# Interface changes in an antibody Fv against a Rhodoblastus heme utilization protein

Target, the heme utilization protein from Rhodoblastus: MRAVRRLVPLLVLLPFAALAQDGGLASKAYDGKWRVAVQTTVGDCAPATDVVVTVKDAKIVAVSAGGIDSWGYIDAANTVVGRFSQGERAMRANGAVKGDSASGAWSANTDYCGGRWTATRAN

Starting Fv, with heavy (HC) and light (LC) chains each numbered sequentially: VH: QVQLVQSGAEVKKPGASVKVSCKGSGYNFTKKIMHWVRQAPGQRLEWIGEIYPKLGKTKYNQKFKGRVTLTVDISASTAYMELSSLRSEDTAVYYCARRERGIDFGIWGQGTLVTVSS VL: DVVMTQSPLSLPVTPGEPASISCRSSQSLLDMYGVNALNWYLQKPGQSPQLLIYGASNRFSGVPDRFSGSGSGTDFTLKISRVEAEDVGVYYCMQYLNLVPTFGQGTKVEIK

Folding the sequences together gives this model.
């Protein structure tokens, strides 16, 4: 087996996305807490507010608001993907990180609104 | 300037239907979600549902599922709540309320008394 | 369903004195925007409800500054620093965490 060049198929049922997920994440340099400001630009959602998001191993692992199901990551191209839900309410966020800052757009179809988000390192 | 004016009181028999109207004025009717809330005598307020006039999308309290229908007539700036298969416990004052930010009911209609009696 | 529990259910007051109403939820009301999804309403006798406080602590437009809201998570308080005769009526807390509003039982405030 000249599997040396064919080590790519680690798991027969591993889809392309699963392999990309493990090998396509950003460095741990972005790990830590981020203060995220959420601003509504479309629809009548709440005014701008702050939440704290915790990143570990380039993945979103916690949000300061309780009862939030969160999922997301920062990829090797510094792209940010986030998905958050609280009961039937859901928010999707996409954007990019650059140095100690990040920004992007969000939408919440359950709330009929969307807007921008910005983030900076929290201590 | 912003007003929600509801239709007048109704007396209905059990098993009938009632359709309450709510005319909005002083704002862009299509841009604001309209909610419906009721209050039976001596009871707490109870949310019925919402409609977004721009999209025609509705959401209902599961308690009323299958008996309530929310609609709008955009050209008349009017929302409607229809409740079918009426029971005596449906006797209540029915309110329309405009969603502000979040689910903040900042503007309310004057209420419509619906009495269900045999 | 998120259950809202108010206390007291009846609150006789003397004009000029403070009043305090408690509201407790069966689960945290802190939402994904960082807002406590909790509002206070007053229903004066014979009137529609009117919004007093939104997001637990923000006074709605035109609401006198003697009304204040506080609390977070599961425990919330509405305070009236000096009750006036016009403040009589039933006070309701309401949650909207999952976009399905539920109200407390109400607190009837009346002059004793």
């Amino acid at each position: 087996m000249r599997a040396v060049r064919r080590l790519v198929p680690l798991l027969v049922l591993l889809p392309f996305a699963a392999l990309a997920q493990d090998g396509g994440l950003a460095s741990k340099a972005y790990d830590g807490k981020w203060r995220v400001a959420v601003q509504t630009t479309v629809g009548d959602c709440a005014p701008a507010t702050d939440v704290v998001v915790t990143v570990k191993d380039a993945k979103i692992v916690a949000v300061s608001a309780g009862g939030i199901d969160s999922w997301g990551y920062i990829d090797a191209a510094n792209t940010v993907v986030g998905r958050f839900s609280q009961g039937e309410r859901a928010m999707r966020a996409n954007g990019a990180v650059k140095g100690d800052s990040a920004s992007g757009a969000w939408s919440a179809n359950t709330d009929y609104c969307g807007g921008r988000w910005t983030a900076t390192r929290a201590n | 300037q912003v007003q929600l004016v509801q239709s007048g009181a109704e007396v209905k028999k059990p098993g009938a239907s009632v359709k309450v109207s709510c005319k909005g004025s002083g704002y862009n009717f299509t841009k604001k979600i309209m909610h419906w809330v009721r209050q039976a005598p001596g009871q707490r307020l109870e949310w019925i549902g919402e409609i977004y006039p721009k999209l025609g999308k509705t959401k209902y309290n599961q308690k009323f599922k299958g008996r309530v229908t929310l609609t709008v007539d955009i050209s008349a700036s009017t929302a409607y709540m229809e409740l079918s298969s009426l029971r005596s416990e449906d006797t209540a004052v029915y309110y329309c309320a405009r969603r502000e930010r979040g689910i903040d009911f900042g503007i309310w209609g004057q209420g419509t008394l619906v009495t269900v009696s045999s | 369903d998120v259950v809202m529990t108010q206390s007291p259910l009846s609150l006789p007051v003397t004009p000029g004195e403070p009043a305090s109403i408690s509201c407790r939820s069966s689960q945290s009301l802190l939402d994904m925007y960082g807002v406590n999804a909790l509002n206070w309403y007053l229903q004066k006798p014979g009137q529609s409800p009117q919004l007093l406080i939104y997001g637990a602590s923000n006074r709605f437009s035109g609401v006198p500054d003697r009304f204040s809201g506080s609390g977070s998570g599961t425990d919330f308080t509405l305070k009236i620093s000096r009750v006036e005769a016009e403040d009589v009526g039933v006070y309701y807390c309401m949650q909207y965490l999952n976009l399905v509003p539920t109200f407390g039982q109400g607190t009837k405030v009346e002059i004793k």

All structures and binding outcomes here were predicted by computer, not measured.

## LC Leu99Arg

The predicted effect was positive. In CDR-L3, arginine lay against target Arg89 just as leucine had, so the local contacts did not explain the gain. Elsewhere, HC Arg99 came to rest on target Asp44, and LC Met32 on target Phe84. This variant became the running best.

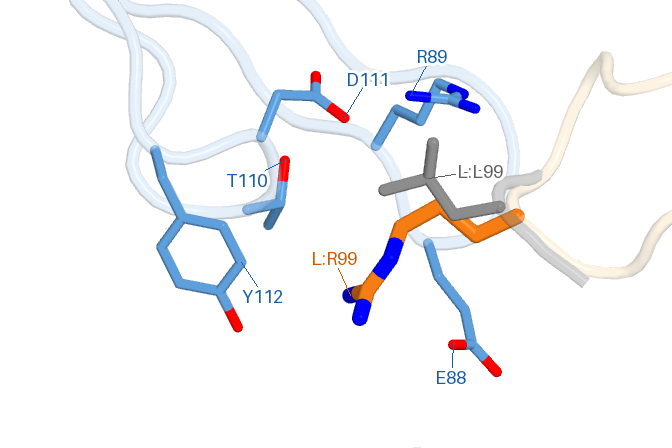
LC Leu99Arg, with the old side chain gray, the new one orange, and target residues including Glu88 and Arg89 blue. Each close-up shows one of several predicted models, with close polar atoms joined by dashes; the text counts only contacts that most of the models share.

## LC Arg99Trp

This change was expected to hurt, and arginine stayed. The broad indole reached beyond target Arg89 to Glu88 and Thr110, but the backbone of LC Tyr96 lost its hydrogen bond to target Arg89, and HC Arg99 lost its packing against target Asp44. Those losses may have outweighed the wider coverage.

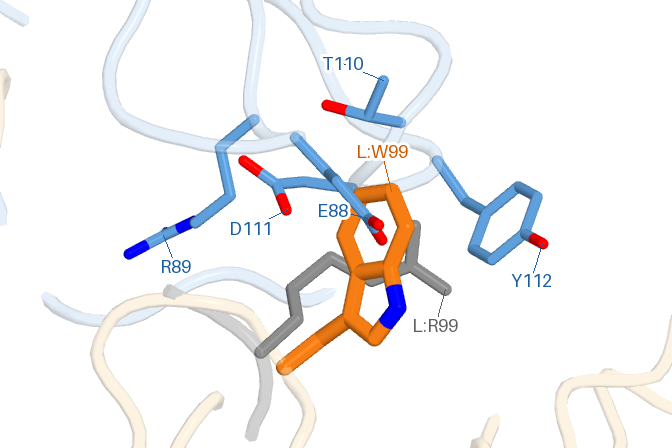
LC Arg99Trp beside target Glu88, Arg89 and Thr110.

## LC Asp31Asn + LC Val35Ile

The pair was expected to help and was carried forward. Both CDR-L1 positions kept their contacts: 31 grazed target Ala65, Ile68 and Gln86, and 35 rested on target Thr49. The backbone of LC Asn98 gained a hydrogen bond to target Arg89. Removing a charge near a partly nonpolar patch or enlarging a hydrophobic side chain could have contributed, but neither was tried alone.

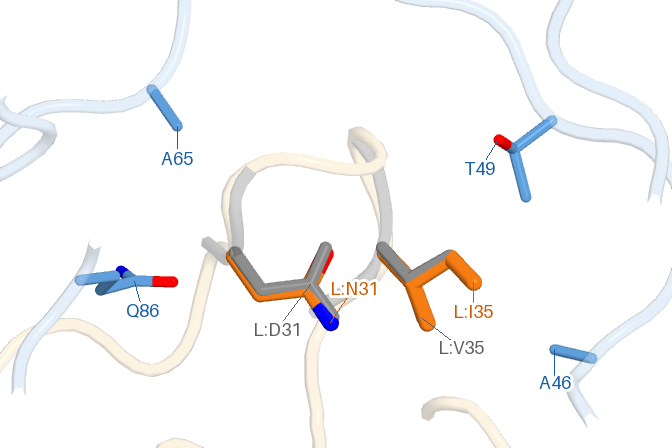
LC Asp31Asn + LC Val35Ile with target Ala46, Thr49, Ala65 and Gln86.

## HC Gly102Asp

The predicted effect was strongly negative, so glycine remained. Its backbone, in CDR-H3, had hydrogen-bonded to target Asp44, whereas the variant could not be placed reliably on the target. A new carboxylate might repel that aspartate, or the loop might need glycine's small size and flexibility.

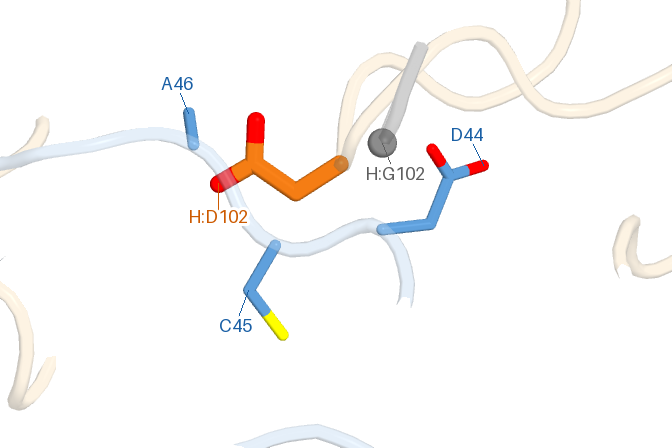
HC Gly102Asp near target Asp44, Cys45 and Ala46.

## LC Arg99Trp + LC Pro101Phe

Together these changes had a positive predicted effect and entered the running best. Tryptophan kept arginine's contacts with target Glu88 and Arg89 and added Thr110. Phenylalanine brushed target Arg89, where proline had made no lasting contact. LC Tyr33 and LC Ile35 shifted their packing from target Thr49 to Ala48, and LC Tyr33 formed a backbone-to-backbone hydrogen bond with target Thr49. A close approach of like charges, HC Arg99 and target Arg89, also disappeared.

Tryptophan alone had been unfavorable, so context probably mattered. The difference could have come from the phenylalanine, the intervening CDR-L1 changes, or both.

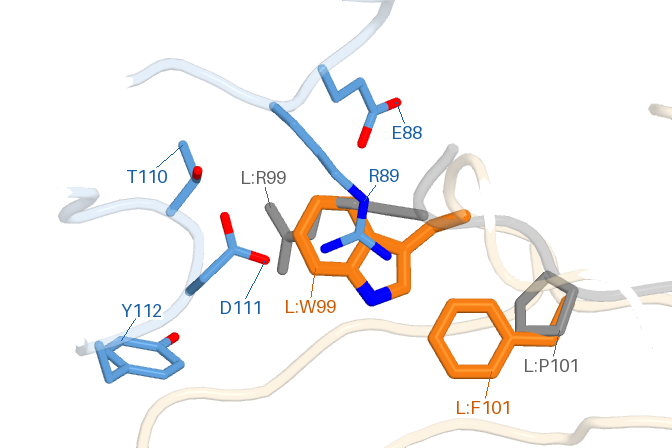
LC Arg99Trp + LC Pro101Phe with target Glu88, Arg89 and Thr110.

## HC Arg101Tyr + LC Asn31Ser

This variant was expected to hurt and was dropped. Both positions touched the target only lightly before and after, HC 101 around target Asp44 and LC 31 around target Ala65. The cost may have been indirect: despite some new contacts, LC Tyr33 lost target Val38, LC Ile35 lost target Ala48, and LC Trp99 lost target Thr110.

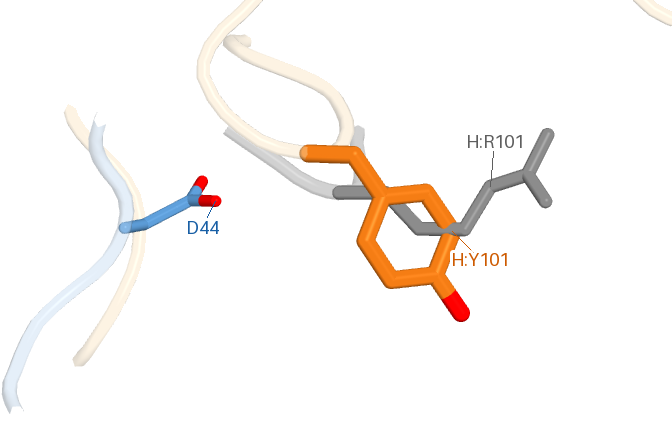
HC Arg101Tyr next to target Asp44.

## HC Arg99Lys + LC Leu97Val

The prediction for this pair was negative, and neither change was kept. Lysine preserved arginine's hydrogen bond to the backbone of target Asp44. Valine retained the bond from its own backbone to target Arg89 and added contact with target Gln86. These contacts offered no clear reason for the decline.

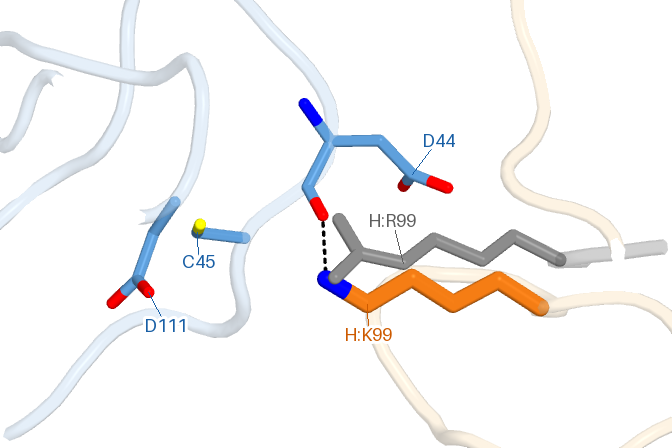
HC Arg99Lys among target Asp44, Cys45 and Asp111.

## LC Leu97Val

On its own, valine was also expected to hurt, so leucine stayed. Valine again bonded to target Arg89 and touched Gln86. However, LC Ile35 left target Ala48, LC Asn98 lost its hydrogen bond to the target Glu88 backbone, and HC Arg99 approached target Arg89. The shorter, beta-branched side chain may have unsettled CDR-L3, which could also account for the preceding result.

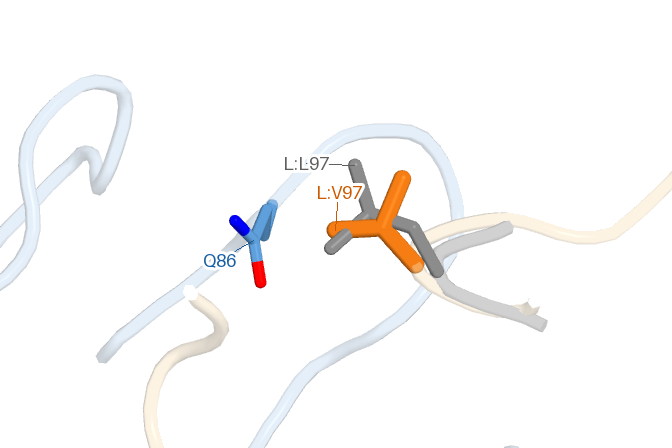
LC Leu97Val beside target Gln86.

## LC Leu97Val + LC Asn98Asp

A negative predicted effect left the running best unchanged. Valine behaved as before, while aspartate traded asparagine's hydrogen bond to the target Glu88 backbone for contact with Gly87. LC Tyr33 gained a hydrogen bond to target Asp111 but lost its hold on target Ala48 and Thr49. Valine alone might have been enough to cause the setback.

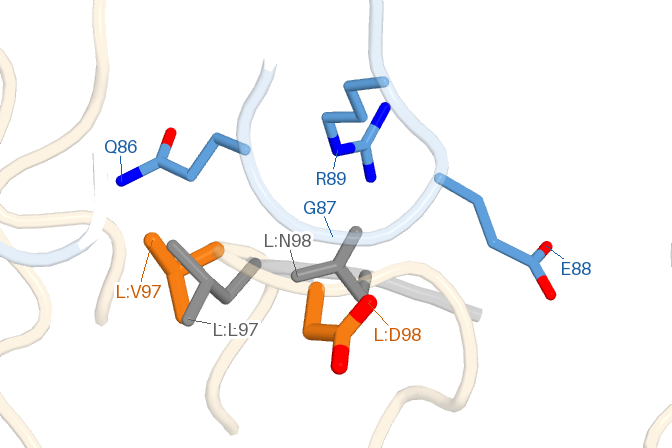
LC Leu97Val + LC Asn98Asp along target Gln86 to Arg89.

## LC Trp99Thr

Threonine was expected to hurt and was not adopted. It hydrogen-bonded to target Glu88 through both backbone and side chain, but gave up tryptophan's contacts with target Arg89 and Thr110. CDR-L1 also lost contacts at target Ala48 and Thr49. In this background, broad coverage seemed worth more than extra polar bonds.

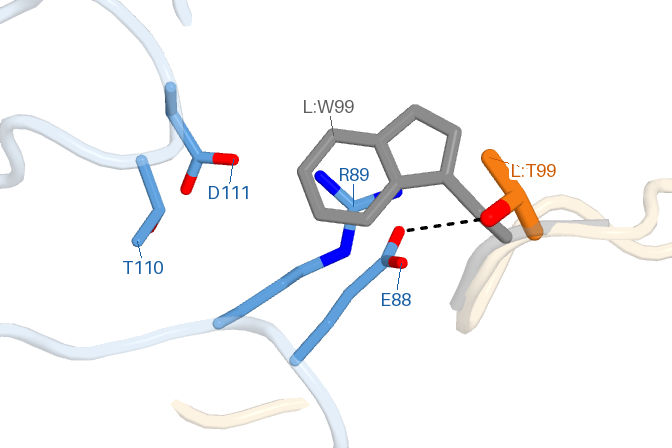
LC Trp99Thr with target Glu88, Arg89, Thr110 and Asp111.

## LC Tyr33Leu + LC Asn98Asp

The predicted effect was roughly neutral, and the running best stood. Tyrosine had nestled against target Val38, Ala48, Met91 and Trp106, whereas leucine reached only Ala48 and Val51. Aspartate kept the bond to the target Glu88 backbone but brought a like charge near that glutamate. LC Met32 lost target Ala90 and gained packing against Ser85 and Gln86, perhaps offsetting the smaller leucine.

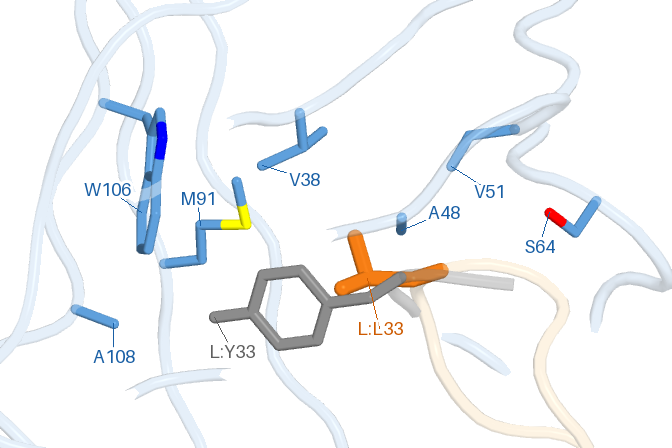
LC Tyr33Leu amid target Val38, Ala48, Val51, Met91 and Trp106.

## HC Ile33Phe + LC Asn31Leu

These changes were expected to hurt badly and were discarded. HC Ile33, in CDR-H1, had leaned on target Tyr112, and LC Asn31 had skimmed target Ala65, Ile68 and Gln86. No dependable binding arrangement emerged for the variant. Crowding by phenylalanine or loss of the polar amide could have been responsible.

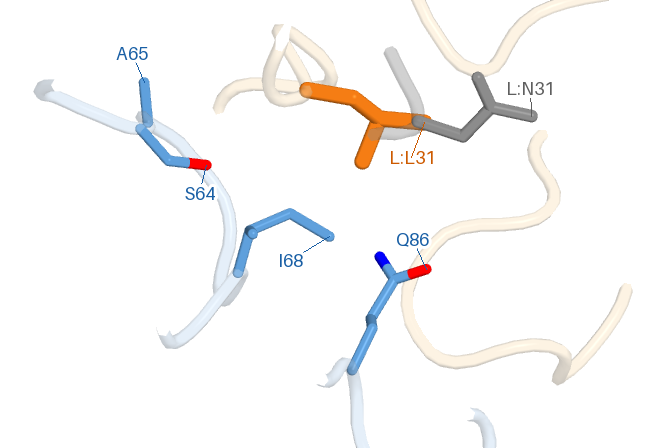
LC Asn31Leu near target Ala65, Ile68 and Gln86.

## LC Asn98Asp

This change made little predicted difference, and asparagine was retained. Aspartate preserved the hydrogen bond to the target Glu88 backbone and added contact with Gly87, possibly balanced by repulsion from the glutamate. The result suggested that LC Tyr33Leu had also been close to neutral.

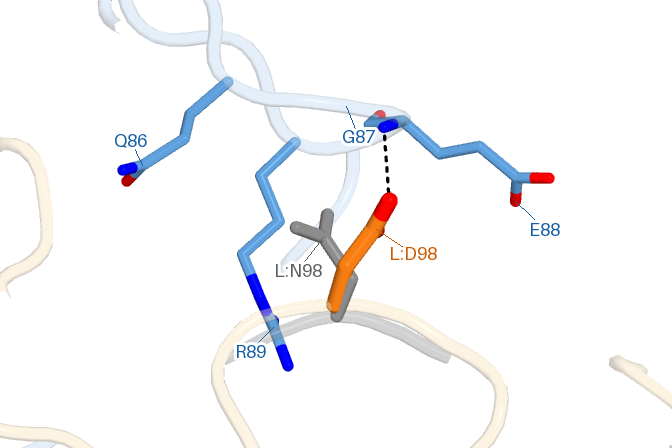
LC Asn98Asp beside target Gly87, Glu88 and Arg89.

## LC Met32Glu + LC Tyr96Asp

The pair had a large negative predicted effect and was rejected. Methionine had sat among target Ile68, Phe84, Arg89, Ala90 and Met91, and the tyrosine backbone had bonded to target Arg89. The variant's position on the target was too uncertain to assign contacts. Burying glutamate in that mostly nonpolar site was a plausible cause, though replacing the aromatic ring could also have disturbed CDR-L3.

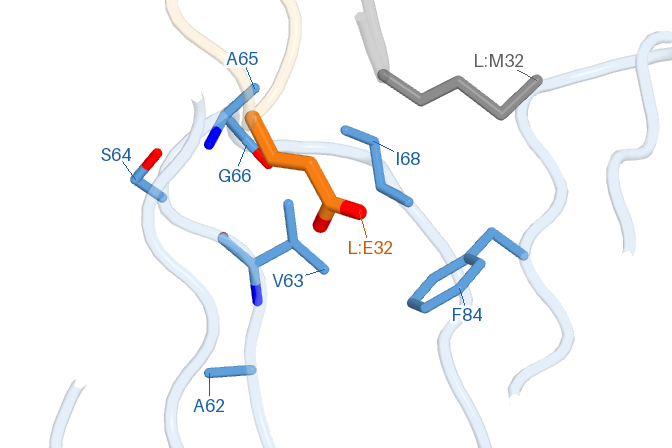
LC Met32Glu, laid onto the earlier design's pose, with target residues including Ala65, Ile68 and Phe84.

## LC Asp31Asn + LC Val35Ile + LC Leu99Trp + LC Pro101Phe

The best design overall carried these four changes and the original HC. It was predicted to be far better than the start, with moderate confidence in its modelled interface.

Final sequence: VH: QVQLVQSGAEVKKPGASVKVSCKGSGYNFTKKIMHWVRQAPGQRLEWIGEIYPKLGKTKYNQKFKGRVTLTVDISASTAYMELSSLRSEDTAVYYCARRERGIDFGIWGQGTLVTVSS VL: DVVMTQSPLSLPVTPGEPASISCRSSQSLLNMYGINALNWYLQKPGQSPQLLIYGASNRFSGVPDRFSGSGSGTDFTLKISRVEAEDVGVYYCMQYLNWVFTFGQGTKVEIK

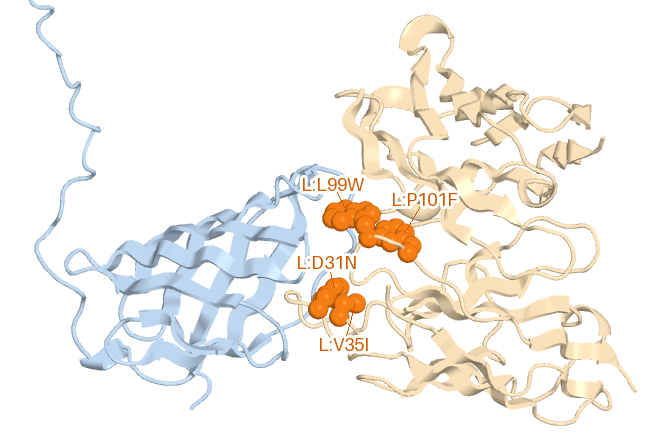
The final complex, with the target pale blue, the binder pale orange, and side chains that differ from the start as orange spheres.

## What the predictions favored

The predictions favored nonpolar CDR-L1 side chains: methionine at LC 32 against target Phe84 and Met91, tyrosine or apparently leucine at LC 33, and isoleucine at LC 35, introduced with a neutral, polar asparagine at LC 31. In CDR-L3, LC 96 to 98 supplied hydrogen bonds to target Glu88 and Arg89. Leucine was preferred at LC 97, and tryptophan at LC 99 was favored in the design that also carried LC Phe101.

HC Ile33, Tyr52, Leu55 and Lys57 gathered around target Tyr112. Positive side chains met the target's acids, with HC Lys32 pairing with target Asp44 and HC Lys59 with target Glu88, while HC Arg99 and Gly102 hydrogen-bonded to target Asp44.

The predictions argued against aspartate at HC 102, valine at LC 97 and threonine at LC 99. They also disfavored HC Arg101Tyr + LC Asn31Ser and, much more strongly, HC Ile33Phe + LC Asn31Leu and LC Met32Glu + LC Tyr96Asp, though those changes were tried only as pairs.